# Mutating a nanobody against a PemK/MazF family toxin

The target is a PemK/MazF family toxin from a type II toxin-antitoxin system of Hyphomicrobiales. The site is mainly a proline-containing loop and the strand that follows it, with a helix at the edge.

Target sequence: MVTSNATPNSWDVIIVPFPYSERLAEKRRPALVVSGDKLHQDGFVWIVMITGAGKPPRNGDLIIGDLASTGLPGASMVRTSKLATVEPDRILRRTGNLASGERANVSKAIQDFLAAG

Starting nanobody: QVQLQESGGGLVQAGGSLRLSCAASGNTSSIVFMGWYRQAPGKEREFVAGILLGGILYADSVKGRFTISRDNAKNTVYLQMNSLKPEDTAVYYCAAYPQSTGRFYWGQGTQVTVSS

Structure prediction before any mutation:
Amino acid sequence: MVTSNATPNSWDVIIVPFPYSERLAEKRRPALVVSGDKLHQDGFVWIVMITGAGKPPRNGDLIIGDLASTGLPGASMVRTSKLATVEPDRILRRTGNLASGERANVSKAIQDFLAAG
Amino acid sequence: QVQLQESGGGLVQAGGSLRLSCAASGNTSSIVFMGWYRQAPGKEREFVAGILLGGILYADSVKGRFTISRDNAKNTVYLQMNSLKPEDTAVYYCAAYPQSTGRFYWGQGTQVTVSS
């Protein structure tokens, strides 16, 4: 059972280990929590990866405007095409959150990638 | 919805210069990126230059030769291409990325041909 200190809030910016698909090594990467309490209660967290803004965006990227609220050290983008499930005990730390005014664009980008029913 | 209109392509001798323009219209208020990509026959589209929230990005192959600029009042980006080489020959596409849609919008492209 994960304590409340280990359970993230929606829109938290967190650091997670992220394995390479071609390698055994892990890197520590920033990510954004995009799931809500219903999933968290089941012990799972959906994240999207955060990457540096030194390259052009890809479809579904959100360029972070309020970097200070996130605690990230440099210009960054939320890459919604890189969605993953993690368990809370994989979260290494929390650095901040995405500012509330930017959250709807992330949700919309994720929705646009979901298959139509 | 964003519409993009490129202009300024053409035929030029190696070592020459061209200036491309791209005007954005439509729902432009959330555009956070404008820039240029190019595609040569049989090759994948590649990034050339762009402006991302006031920061300028260049592909390594054009750094020092190409200059991107933007007229914010007109929602227009320009690509000054100097010291052109035959390998710069491609269709050049203007691209815009409005954050509200989270996807790229593309112009129809303008041909740049650099003869040796």

All structures and binding outcomes here are computed rather than measured. Numbering is sequential along each chain and follows no antibody scheme.

At the start, the binder's F33, F47 and L57 gather around target P56, while its V32, L52 and L53 meet target I63. From CDR3, Y97, Q99, G102 and F104 hydrogen-bond along the target's loop and strand. This design is our first lead.

## Trial 1: G55K and F104Y

As a result of G55K and F104Y, predicted affinity is gained, and the pair is carried forward. In CDR3, Y104 keeps the packing on target P57 and its backbone hydrogen bond to N59, trading contact with R58 for a hydrogen bond to the P57 backbone. The binder's new K55, in CDR2, only grazes target G54. The added bond may help, but neither mutation is tested alone.

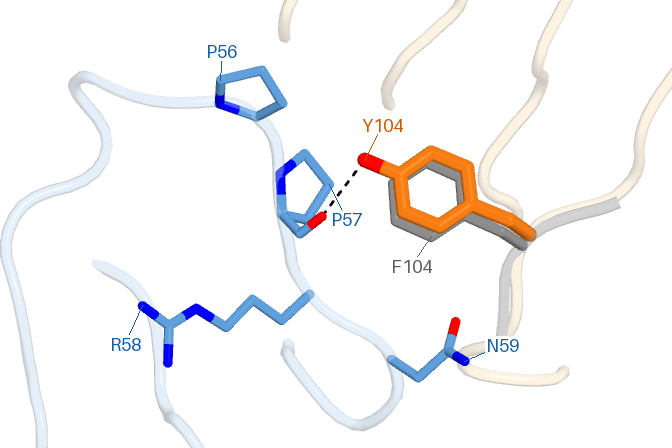
F104Y, with the old side chain gray, the new one orange and target P56 to N59 blue. These views use one predicted model apiece and draw its polar contacts as dashes; only those that persist from model to model count as bonds in the text.

## Trial 2: L57R and S100K

Taken together, L57R and S100K are predicted to make binding weaker than in the current lead. In CDR2, arginine hydrogen-bonds to the backbone of target G54 but gives up leucine's packing on P56, and binder L52 picks up target P57. In CDR3, K100 brushes target N105 and K108 as serine did. I suspect the lost proline contact, though the effects are not separated.

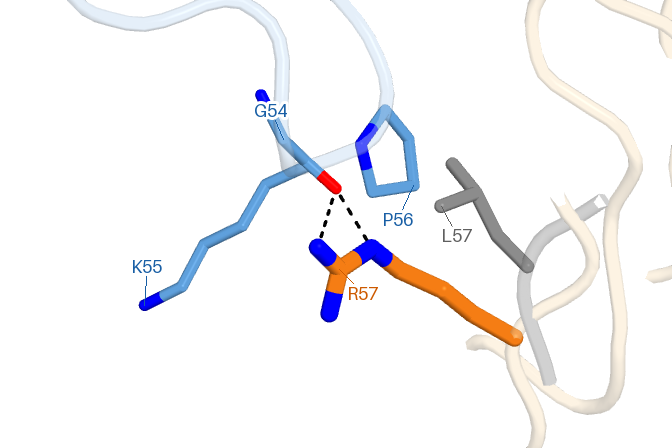
L57R beside target G54, K55 and P56.

## Trial 3: L57G and Y104A

Within the binder, L57G and Y104A sharply decrease predicted affinity. No reliable pose emerges, so there are no new contacts to read. Stripping the side chains that covered target K55, P56 and P57 plausibly leaves too little to hold the loop.

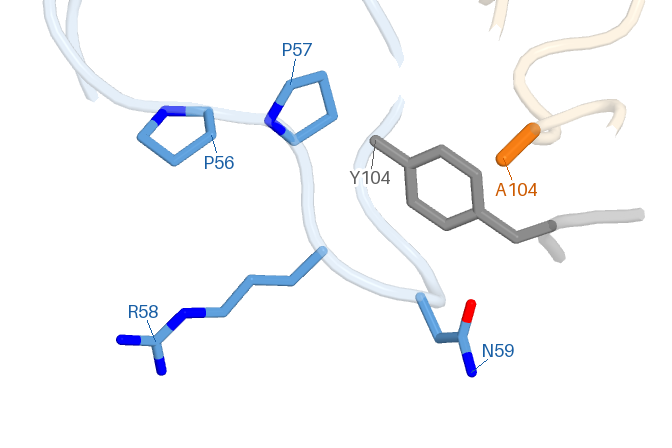
Y104A beside target P56 to N59.

## Trial 4: F33A

As a result of F33A, predicted affinity is lost. This CDR1 ring lies against target P56 and P57, whereas alanine reaches only P57. Aromatic faces pack well on proline rings, and new contacts from binder L52 to target P57 and binder R103 to target F113 apparently do not compensate.

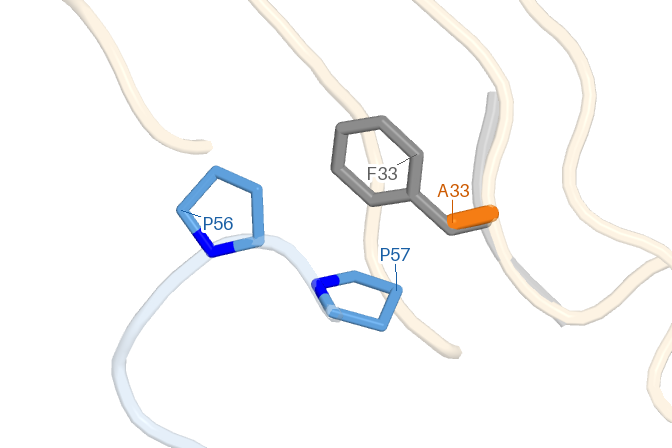
F33A beside target P56 and P57.

## Trial 5: Y97E

Taken alone, the Y97E variant is expected to bind far less tightly than the current lead. The CDR3 tyrosine rests on target P57, R58 and D61 and hydrogen-bonds to the backbone of R58, G60 and D61. With glutamate, the binder cannot be placed with confidence. The ring is gone, and a negative charge near target D61 may add to the cost.

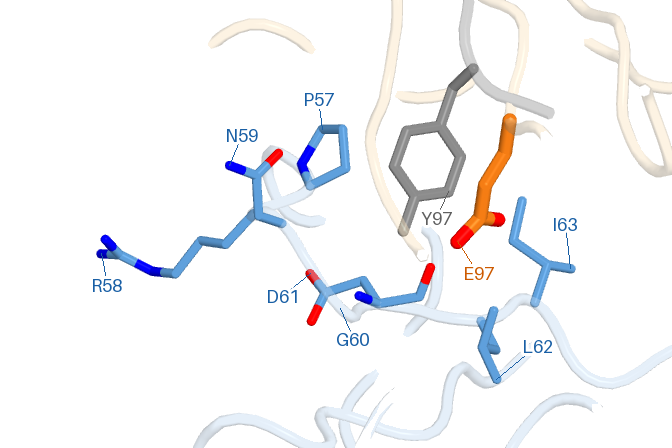
Y97E beside target P57 to I63.

## Trial 6: Y97S

The Y97S mutation greatly decreases modelled affinity, again leaving no dependable pose. Serine is neutral, so charge is not needed to explain a collapse here. It offers a hydroxyl, but presumably it takes tyrosine's ring to fill the space and carry that group to the target backbone.

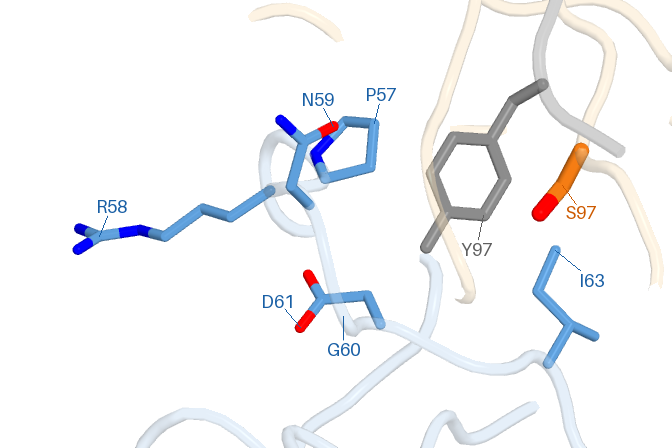
Y97S beside target P57 to D61 and I63.

## Trial 7: F33H

With F33H, computed affinity is lost. Histidine still touches target P56 and P57, so the contacts alone do not explain the drop. Read alongside F33A, it suggests that these prolines prefer a larger, less polar partner.

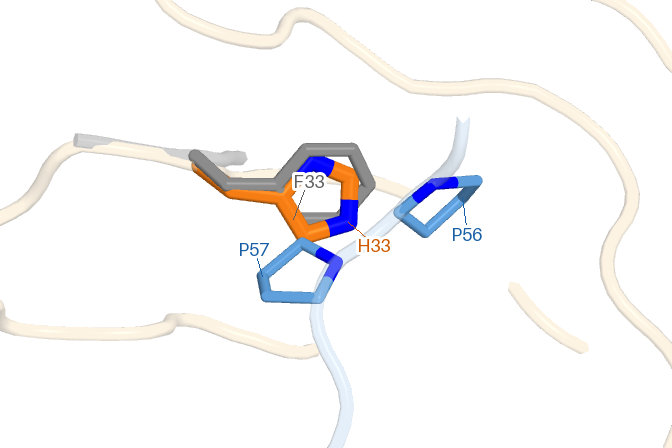
F33H beside target P56 and P57.

## Trial 8: Y104L

On its own, the Y104L variant is predicted to bind about as tightly as the current lead, which keeps Y104. Leucine loses both the packing and the hydrogen bond at target P57, while its backbone still bonds to target N59. Tyrosine's extra bond therefore looks dispensable.

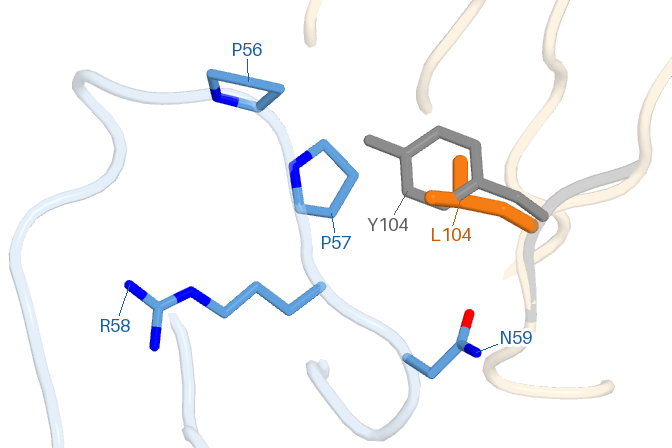
Y104L beside target P56 to N59.

## Trial 9: L53I

Within CDR2, L53I does not appreciably alter predicted affinity and is not adopted. Either isomer sits against target I63, so this hydrophobic contact seems to tolerate different branching.

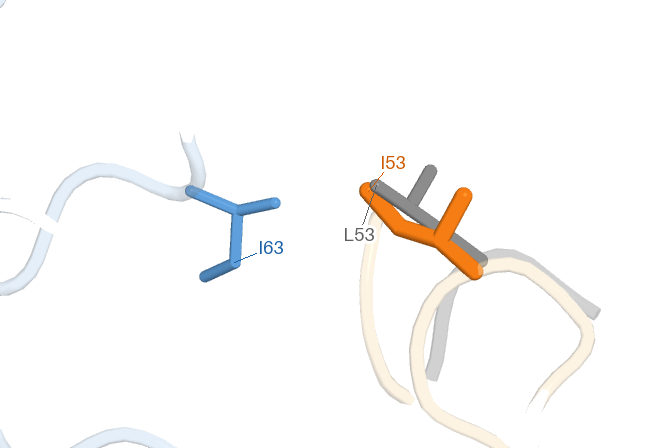
L53I beside target I63.

## Trial 10: V32I and L57Q

As a result of V32I and L57Q, modelled affinity falls. In CDR1, I32 keeps valine's contact with target I63, while binder L52 exchanges target I63 for P57. Binder Q57 hydrogen-bonds to the backbone of target G54 but leaves K55 and P56. As with arginine, a polar bond may be poor payment for lost packing, although V32I could contribute.

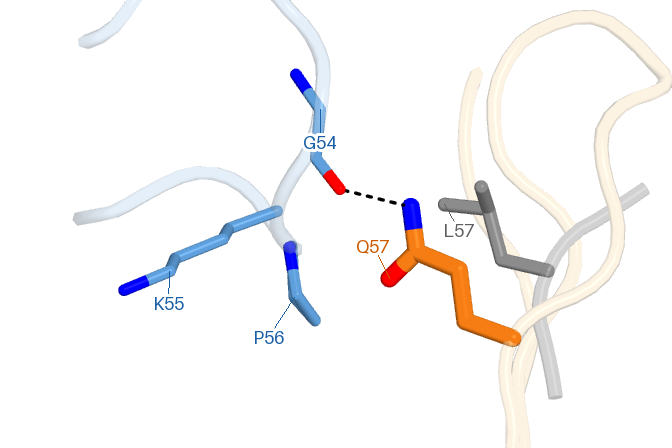
L57Q beside target G54, K55 and P56.

## Trial 11: Q99Y

Taken alone, the Q99Y variant is expected to bind less tightly than the current lead. This CDR3 glutamine lies on target L62 and I63 and hydrogen-bonds to the I63 backbone. Tyrosine only skims them and loses the bond, and binder L52 again trades target I63 for P57. The ring is probably too bulky to settle against the strand.

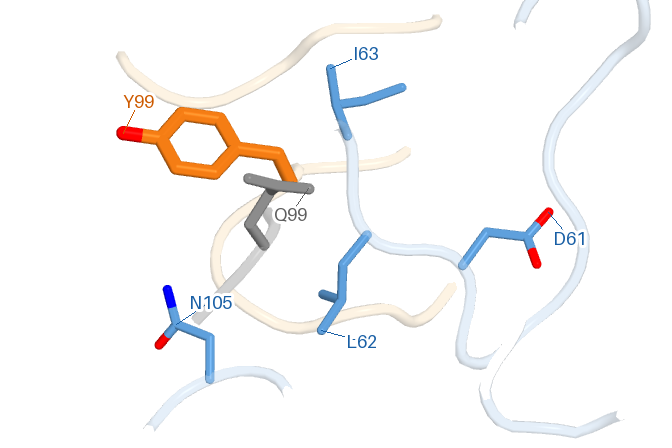
Q99Y beside target D61, L62, I63 and N105.

## Trial 12: S100G

Within CDR3, S100G leaves computed affinity about the same, and serine stays. Light contacts with target N105 and K108 become light contacts with L62 and N105, suggesting a peripheral position. Binder L52 shifts from target I63 to P57, and binder Q99 loses its packing on target L62, at no evident net cost.

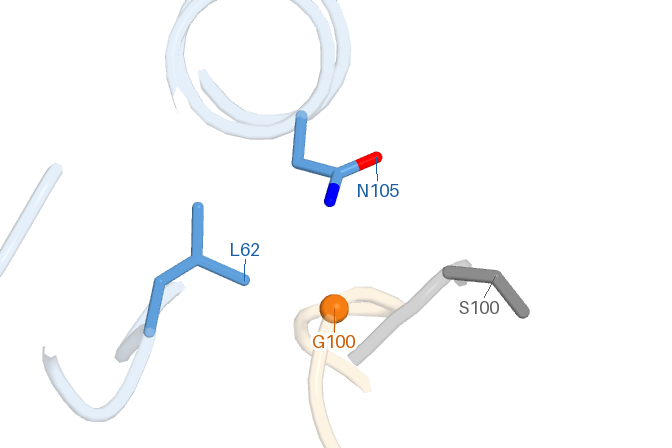
S100G beside target L62 and N105.

## Trial 13: L57W

As a result of L57W, predicted affinity is lost. Tryptophan lies against target G54 instead of K55 and P56. Here binder position 57 changes alone, and the result suggests that hydrophobicity is not enough without a shape that fits the loop.

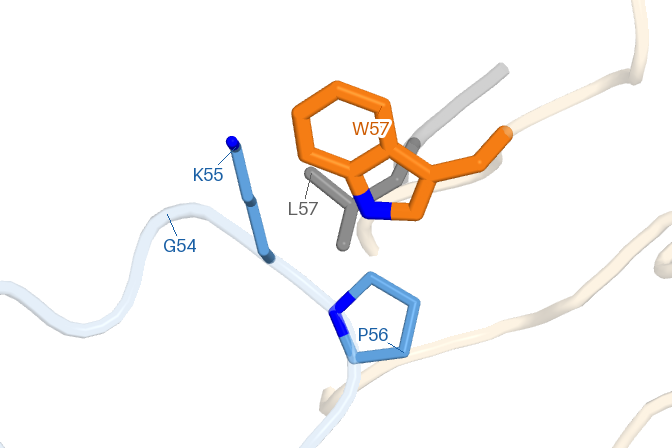
L57W beside target G54, K55 and P56.

## Trial 14: Q99N

By itself, the Q99N variant is predicted to bind more tightly than the current lead, and it takes over. Asparagine retains the packing on target L62 and I63 and the bond to the I63 backbone, so the contacts do not explain the gain. Perhaps the shorter amide gives up less freedom on binding.

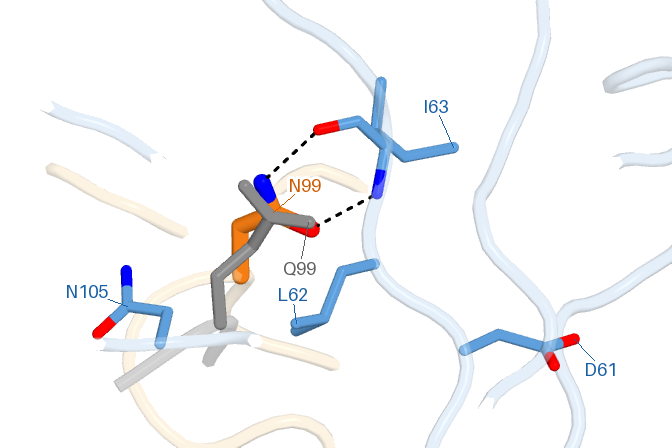
Q99N beside target D61, L62, I63 and N105.

## Trial 15: T28I

Within CDR1, T28I makes no clear difference to modelled affinity and is not kept. Neither side chain makes lasting contact with the target, which probably explains the indifference.

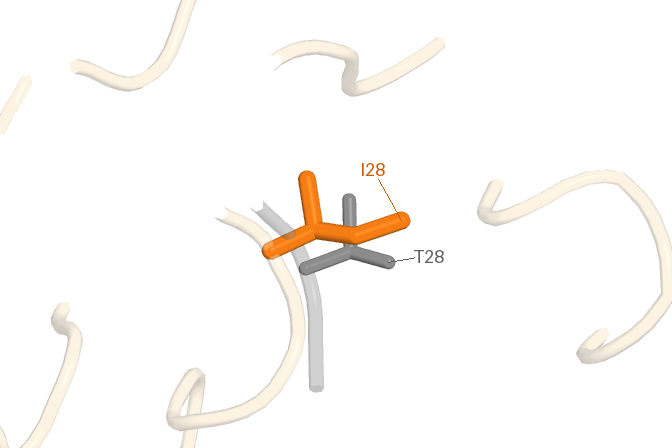
T28I, with no target residue near enough to draw.

## Trial 16: Y104S

With Y104S, predicted affinity drops. Serine keeps the backbone bond to target N59 but loses the packing and hydrogen bond at P57. Leucine lost the same contacts without penalty, so I infer that side-chain bulk or hydrophobicity matters in a way the contacts do not show.

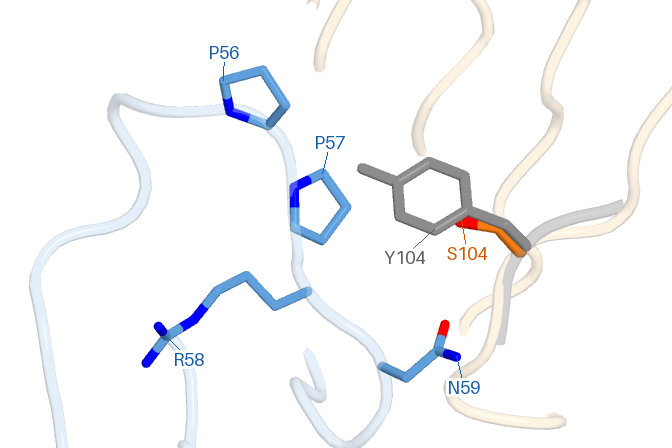
Y104S beside target P56 to N59.

## Trial 17: L57N and Y104M

The variant with L57N and Y104M is expected to bind less tightly than the current lead. Binder N57 swaps packing on target K55 and P56 for a bond to the G54 backbone, and binder M104 keeps only its backbone bond to target N59. Since leucine is tolerated at 104, L57N is the likelier cause, but it is not isolated.

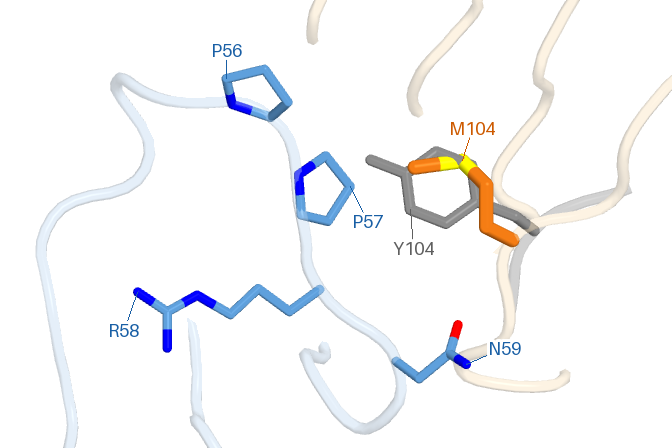
Y104M beside target P56 to N59.

## The design with G55K, Q99N and F104Y

The best design overall comes from trial 14 and carries G55K, Q99N and F104Y. It is predicted to bind more tightly than the start, with a confidently modelled interface.

Final sequence: QVQLQESGGGLVQAGGSLRLSCAASGNTSSIVFMGWYRQAPGKEREFVAGILLGKILYADSVKGRFTISRDNAKNTVYLQMNSLKPEDTAVYYCAAYPNSTGRYYWGQGTQVTVSS

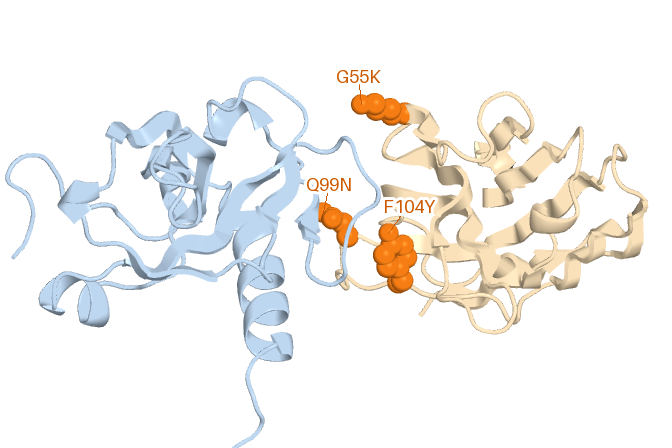
The final complex, with the target pale blue, the binder pale orange and the G55K, Q99N and F104Y side chains as orange spheres.

## What this target wants

The predictions favor nonpolar packing on the target's prolines and hydrogen bonds to its backbone. Binder Y97 appears central, supplying both. Around target P56 and P57, they favor phenylalanine at binder position 33, leucine at 57 and a sizeable side chain such as tyrosine or leucine at 104. Along the target strand, they favor an amide at binder position 99, preferably asparagine, and accept leucine or isoleucine at 53. Binder positions 28 and 100 seem to contribute little.

They argue against small or acidic replacements at 97, alanine or histidine at 33, tyrosine at 99 and serine at 104. They also disfavor giving up leucine's fit at 57, even for a new hydrogen bond.